Client: An arginine stands beside a leucine-rich pocket on my target, the ribonuclease VapC from Clostridiales Family XVII. Incertae Sedis.

The target sequence is: MAETVHVDANVILRLLLGEPEPQARAAEALFARAARGEFRIRIHPAVLAEVVYVLTSPRVAGLPRRRVTDALRALLTLDGVEVPDLEPTLAALRRFEETSLDWVDCLLLSYGPELPVYTFDEAVIRAGGRTP

My starting minibinder is: DEDREEVLRLIRNQKSPEFAANLEKNAEALVRFLDKVSGGAAKIDLSGYSDEQIDRLIKDILLALIIYLFSDDDATRARFAALAAEIGR

This is the structural model for those sequences.
Amino acid sequence: MAETVHVDANVILRLLLGEPEPQARAAEALFARAARGEFRIRIHPAVLAEVVYVLTSPRVAGLPRRRVTDALRALLTLDGVEVPDLEPTLAALRRFEETSLDWVDCLLLSYGPELPVYTFDEAVIRAGGRTP
Amino acid sequence: DEDREEVLRLIRNQKSPEFAANLEKNAEALVRFLDKVSGGAAKIDLSGYSDEQIDRLIKDILLALIIYLFSDDDATRARFAALAAEIGR
């Protein structure tokens, strides 16, 4: 049975951003080993949230949402890679690229109506959230 | 942006029984696609490759195509081209 390991946000960021080069190459090698079945890589929801924030926030990298979600959708479906709740996470990526909602709001809303979201944010309420 | 949509389709389809049933043919298509989107950086001849080598090559190419999806400027495209050339070595 193959081992399961975590990665932190920087491993994913080095993979996608490509710098510093030695760390980017190490991240590439790690994911290639997982794809070959040497172990599985589990991406924790908190790690994914950090990656999304760093890549898309205008205060940080400020990249277009669709560029980020395309790459993450592909990464999360790559052989050897897993997330705890794949289907809600994929739905959240679609919601994130289609709206201006923050990532965590997209994720919470994508778990469905049996897990209601309480919020004070008008935009989240319009998207299906509830006022406390 | 037909090439980006094709990458997403290829990554999704790698798990299908049809893909596995036609491994060498699918590898040839992936090599041709990698050559196209890398601007000719990868020239791979599959003659002599074992099934295990073909499988490893496919997985290396698909991971590289994730880098391609993220490339949107000269630096990230140059990185992708270098990776494609390394795979082609």

How do they meet?

Consultant: All structures and outcomes here are computed, with each effect inferred by comparing modelled interfaces, and nothing is measured. That arginine, target Arg67, holds binder Phe70 and Asp72. The binder's third helix lays Phe70 in the pocket, with its first and fourth helices on either side. Each design is compared with the parent, the best so far.

Client: What happens with binder Glu86 to Met, in the fourth helix?

Consultant: Predicted affinity holds steady, so the parent stays. Glu86 forms a salt bridge with target Arg25, while Met finds no lasting partner. That bridge seems to contribute little.

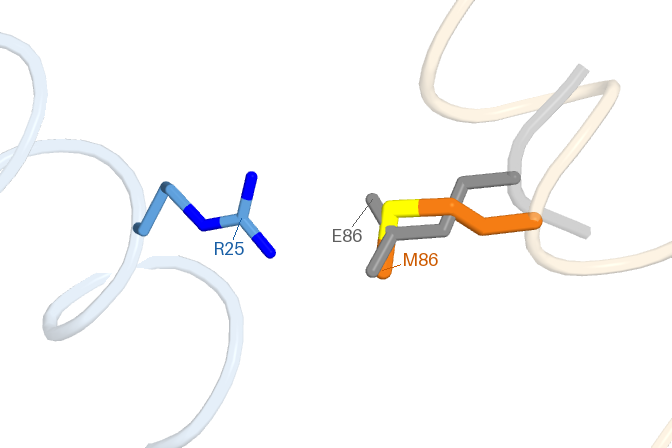
Glu86 to Met near target Arg25, with the old side chain gray, the new one orange and target residues blue. These views use one predicted model apiece and draw its polar contacts as dashes; the text follows the consensus of the predictions, so the two can differ.

Client: And Ile67 to Arg, in the third helix?

Consultant: Predicted affinity hardly moves, and Ile stays. Ile rests on target Leu15, whereas Arg hydrogen-bonds to that residue's backbone and pairs with target Glu28. Binder Arg79 gives up those same interactions, so one arginine appears simply to replace another.

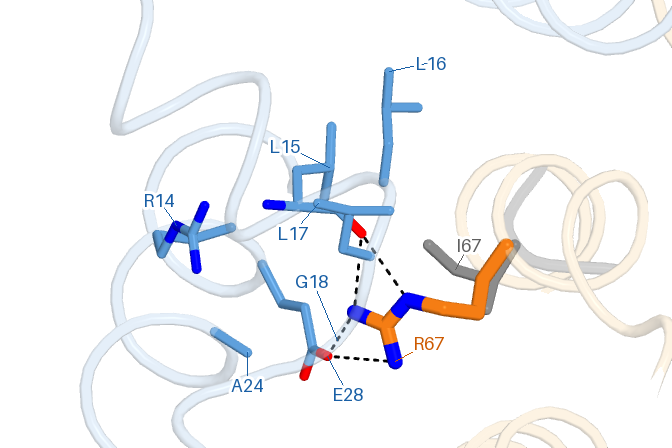
Ile67 to Arg, with target Leu15, Gly18 and Glu28.

Client: What about Gln14 to Met, in the first helix?

Consultant: Predicted affinity falls, and the swap is dropped. Gln only grazes target Thr77, Leu78 and Asp79, and Met makes no stable contact. A polar side chain may suit this edge better, though such light contacts explain little.

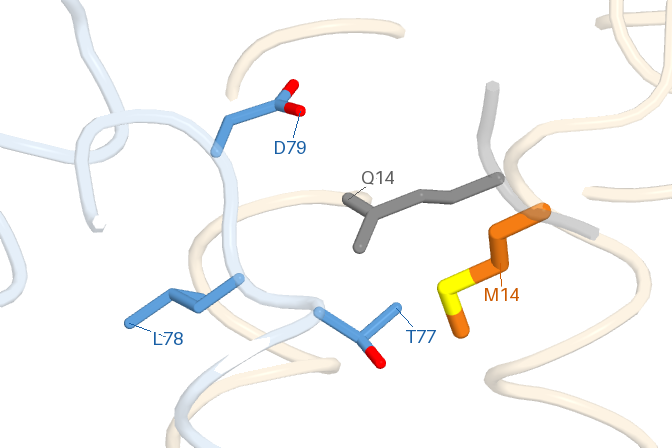
Gln14 to Met, with target Thr77, Leu78 and Asp79.

Client: How does Leu8 to Tyr fare, in the same helix?

Consultant: Predicted affinity rises, and this design becomes the parent. Leu lies against target Asp70, while Tyr reaches target Arg73 and Thr77. Binder Ile11 also gains Thr77, and binder Leu69 meets target Ala71. The broad ring probably covers this surface better, outweighing salt bridges lost by binder Glu5 and Lys15.

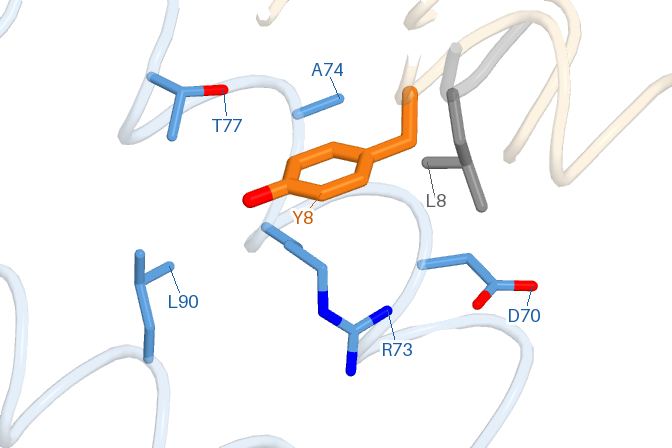
Leu8 to Tyr, with target Asp70, Arg73 and Thr77.

Client: Suppose we change Ile67 to Glu?

Consultant: Predicted affinity falls sharply, so Ile remains. Packing on target Leu15 gives way to a negative charge beside target Glu28. Binder Arg79 also loses its backbone hydrogen bonds and its bridge to Glu28. Repulsion likely disrupts this corner, with no new positive charge to compensate.

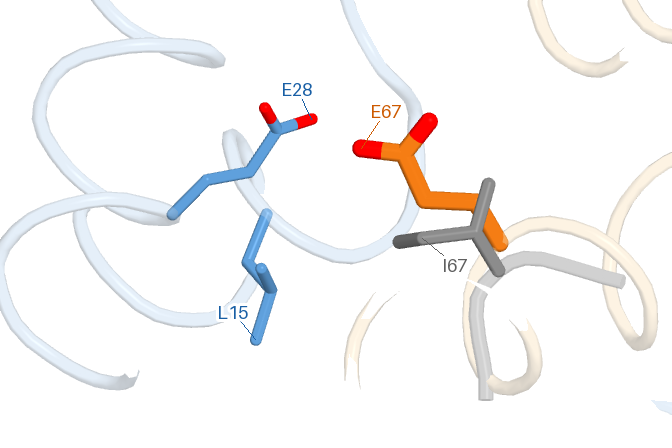
Ile67 to Glu, with target Leu15 and Glu28.

Client: What does Lys15 to Pro do, in the first helix?

Consultant: Predicted affinity falls, and we keep Lys. It lies along target Thr77 and hydrogen-bonds to its backbone, whereas Pro just brushes target Asp79. Proline cannot donate that bond and may also strain the helix.

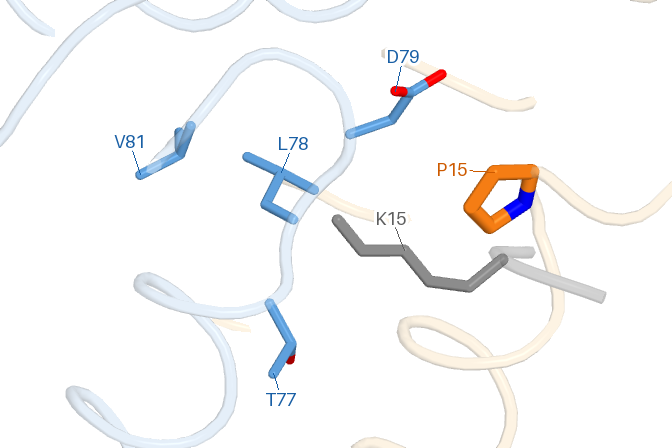
Lys15 to Pro, with target Thr77, Leu78 and Asp79.

Client: And Ile66 to Gln, in the third helix?

Consultant: There is a large fall in predicted affinity, and the parent stands. Ile nestles against target Ala74, Leu75 and Leu78. With Gln the binder cannot be placed reliably, so its contacts are unknown. A polar amide presumably suits this greasy patch poorly.

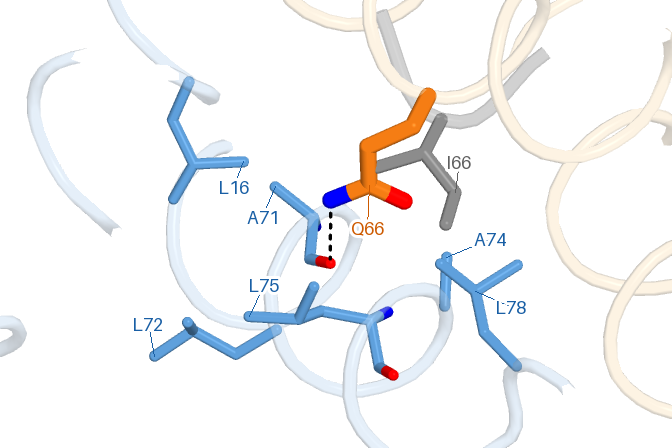
Ile66 to Gln, with target Ala74, Leu75 and Leu78.

Client: What about Arg4 to Glu, early in the first helix?

Consultant: Predicted affinity falls steeply, so Arg is retained. Its salt bridge with target Asp70 disappears, and Glu finds no steady partner. Binder Tyr8 loses target Arg73, while binder Ile11 and Lys15 lose interactions with target Thr77. This suggests the charge pair positions the whole helix.

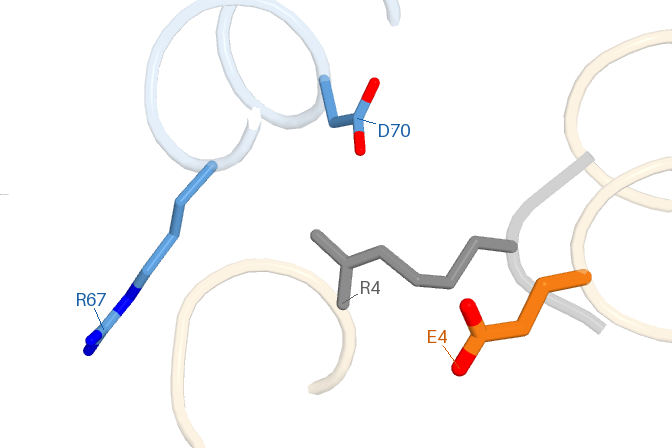
Arg4 to Glu, with target Arg67 and Asp70.

Client: How about Arg56 to Tyr, in the third helix?

Consultant: Predicted affinity is essentially unchanged, as is the parent. The binder's arginine skims target Arg36, and Tyr settles against it. Extra contact at this rim apparently adds little.

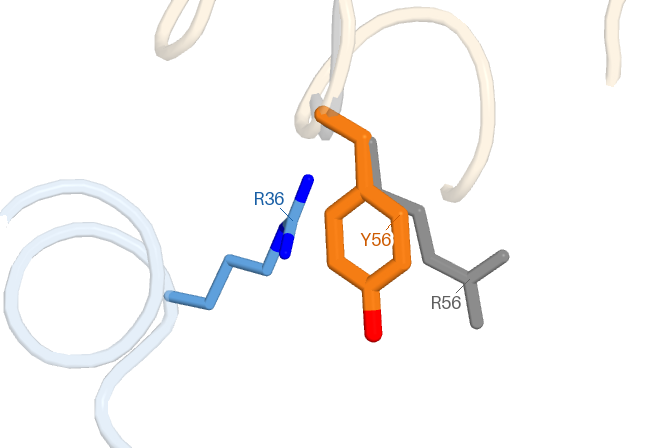
Arg56 to Tyr beside target Arg36.

Client: What comes of Ile66 to Phe?

Consultant: Predicted affinity falls heavily, and the swap is set aside. Ile's fit against target Ala74, Leu75 and Leu78 again gives way to an uncertain placement. Phe is hydrophobic, so greasiness alone seems insufficient, and the ring is probably too large.

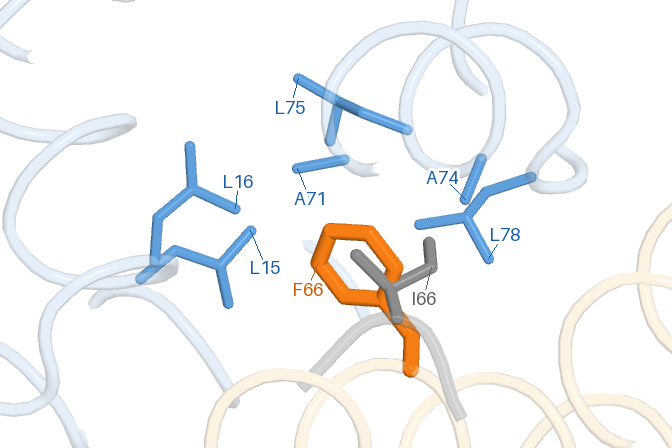
Ile66 to Phe, with target Ala74, Leu75 and Leu78.

Client: And Ile67 to Tyr?

Consultant: Predicted affinity falls a long way, leaving Ile in place. Tyr still touches target Leu15 and adds hydrogen bonds to its backbone and to target Glu28. However, binder Arg79 loses its bonds to the backbone of target Leu15 and Leu16. The ring seems to displace that arginine without supplying a charge in its place, as Arg does at this position.

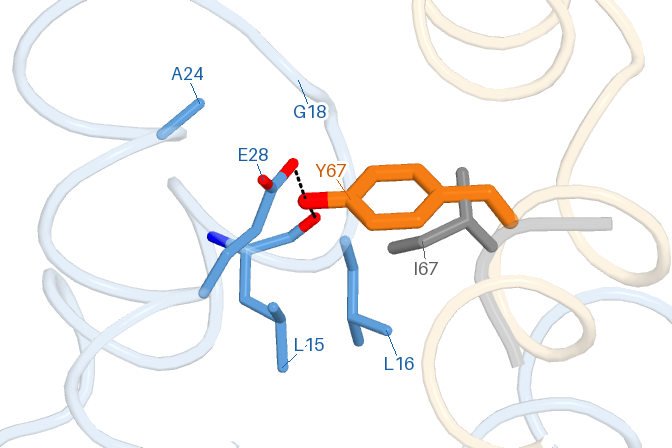
Ile67 to Tyr, with target Leu15, Leu16 and Glu28.

Client: What happens with Arg56 to Glu?

Consultant: Predicted affinity stays about level, so the parent is kept. Glu rests against target Arg36, which Arg only skims, but no salt bridge appears. Positive, aromatic and negative side chains all fare alike here.

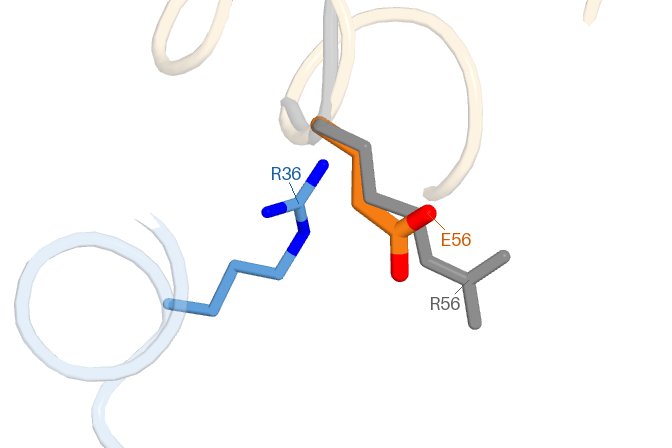
Arg56 to Glu beside target Arg36.

Client: What about Arg79 to Lys, in the fourth helix?

Consultant: Predicted affinity falls, and Arg stays. Arg hydrogen-bonds to the backbone of target Leu15 and Leu16, touches target Gly18 and pairs with target Glu28. Lys keeps only the Gly18 contact. The charge is the same, so arginine's longer reach and forked, hydrogen-bonding tip probably matter.

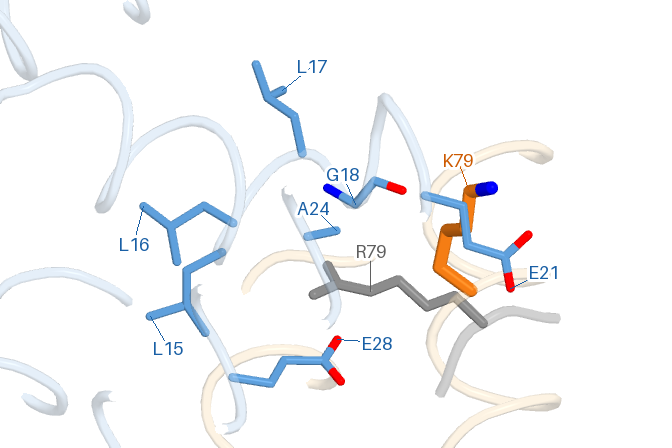
Arg79 to Lys, with target Leu15, Leu16, Gly18 and Glu28.

Client: How does Ile66 to Val turn out?

Consultant: Predicted affinity rises, giving a new parent that also carries Tyr8. Val touches the same target residues, Ala74, Leu75 and Leu78. Binder Ile11 now reaches Leu78, binder Lys15 regains its bridge with target Asp79, and binder Ile67 shifts from target Leu15 to Glu28. Losing a methyl group may let the helices seat more closely, consistent with a cramped, nonpolar spot that disfavors Phe and Gln.

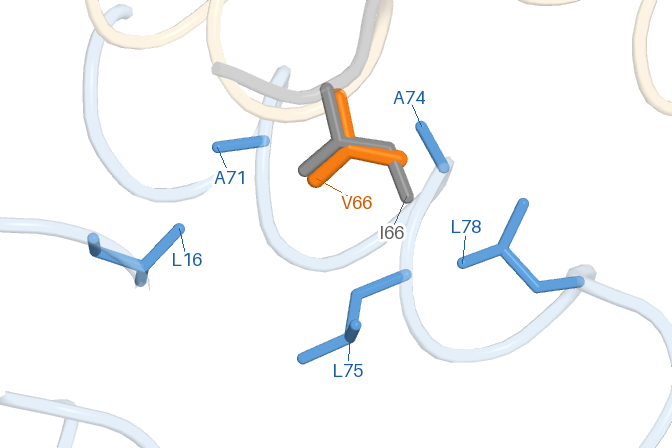
Ile66 to Val, with target Ala74, Leu75 and Leu78.

Client: And binder Lys36 to Arg, in the second helix?

Consultant: No real change in predicted affinity follows, and Lys is kept. Neither side chain makes lasting contact with the target.

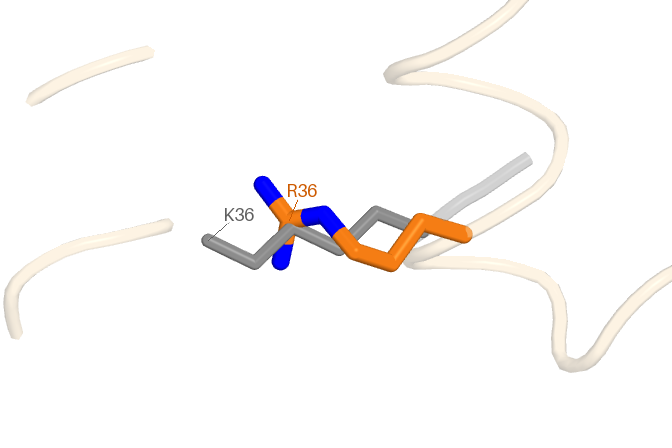
Lys36 to Arg, with no target residue near enough to draw.

Client: What does Ala75 to Lys do, in the fourth helix?

Consultant: Predicted affinity is much the same, so the parent carries on. Ala has no steady contact, while Lys forms a salt bridge with target Glu19. Water may compete well enough with this peripheral pair to cancel its benefit.

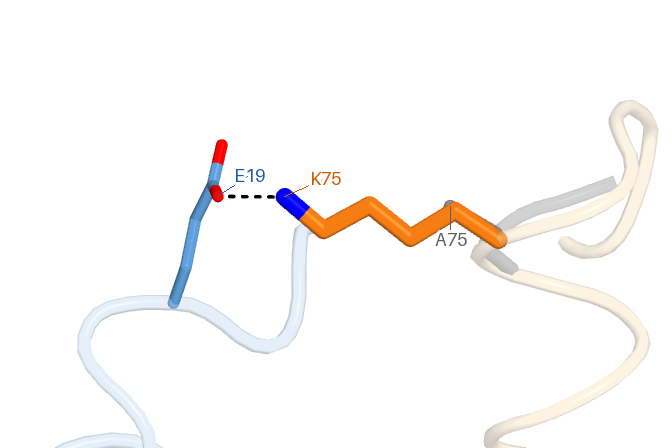
Ala75 to Lys near target Glu19.

Client: What about Leu62 to Ile, in the third helix?

Consultant: Predicted affinity falls, and Leu remains. Both side chains merely graze target Leu78, but binder Ile11 loses target Thr77 and Leu78, and binder Gln14 loses target Asp79. Branching nearer the backbone may nudge the first helix out of position.

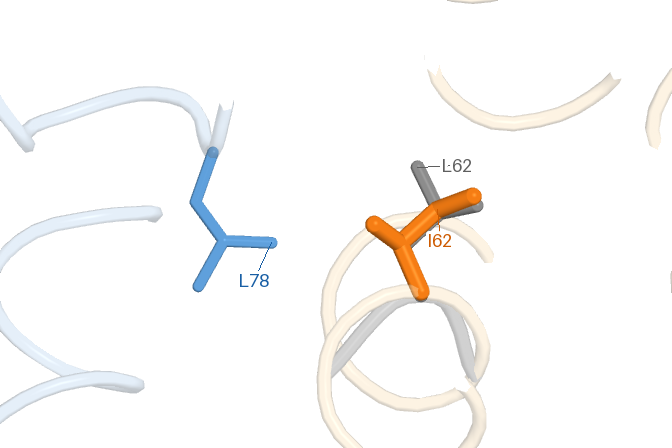
Leu62 to Ile beside target Leu78.

Client: And binder Leu63 to Tyr, next door?

Consultant: Predicted affinity falls markedly, so we keep Leu. It fits against target Glu28, Phe31 and Ala32. Tyr touches target Leu15 and hydrogen-bonds to Glu28, but leaves Phe31 and Ala32, and binder Lys15, Ile67 and Leu69 lose contacts too. The ring is probably too bulky for that seat.

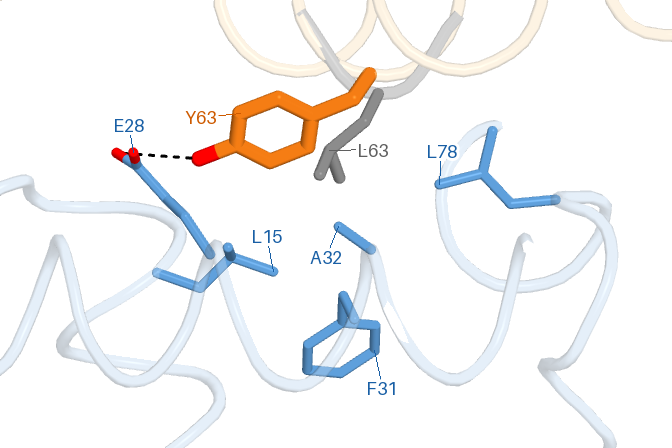
Leu63 to Tyr, with target Leu15, Glu28, Phe31 and Ala32.

Client: Which design is best overall?

Consultant: The one combining Leu8 to Tyr with Ile66 to Val. Its predicted affinity is far above the start's, and its interface is modelled with confidence.

Its sequence is: DEDREEVYRLIRNQKSPEFAANLEKNAEALVRFLDKVSGGAAKIDLSGYSDEQIDRLIKDILLALVIYLFSDDDATRARFAALAAEIGR

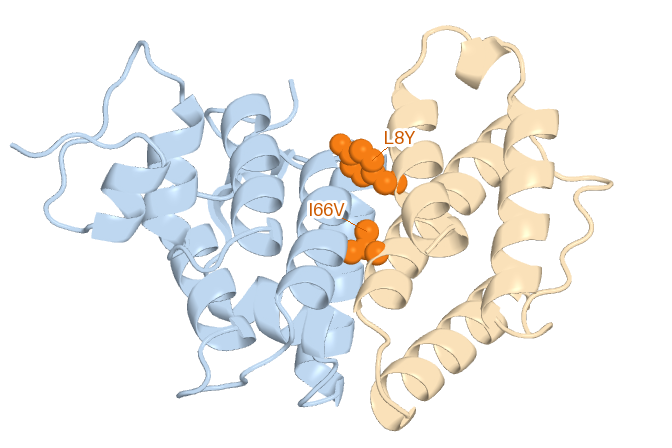
The final complex, with the target pale blue, the binder pale orange, and Tyr8 and Val66 as orange spheres.

Client: So what does this target want from a binder?

Consultant: The predictions favor a closely fitted nonpolar third helix. Binder Phe70, never swapped here, fills the pocket around target Leu16, Leu17, Leu55 and Val68. Beside it, they favor small Val66 against target Ala74, Leu75 and Leu78, Leu63 against target Phe31 and Ala32, and Leu62 in support.

On one flank, they favor binder Arg4 for target Asp70, aromatic Tyr8 for target Arg73, polar Gln14 near target Asp79, and Lys15 for the backbone of target Thr77. On the other, they favor binder Arg79 for target Glu28 and the nearby backbone, with Ile or Arg at binder position 67.

Binder positions 36, 56, 75 and 86 look tolerant. The predictions argue against rings at binder positions 63, 66 and 67, a polar residue at 66, proline at 15, and acids facing target Glu28 or Asp70.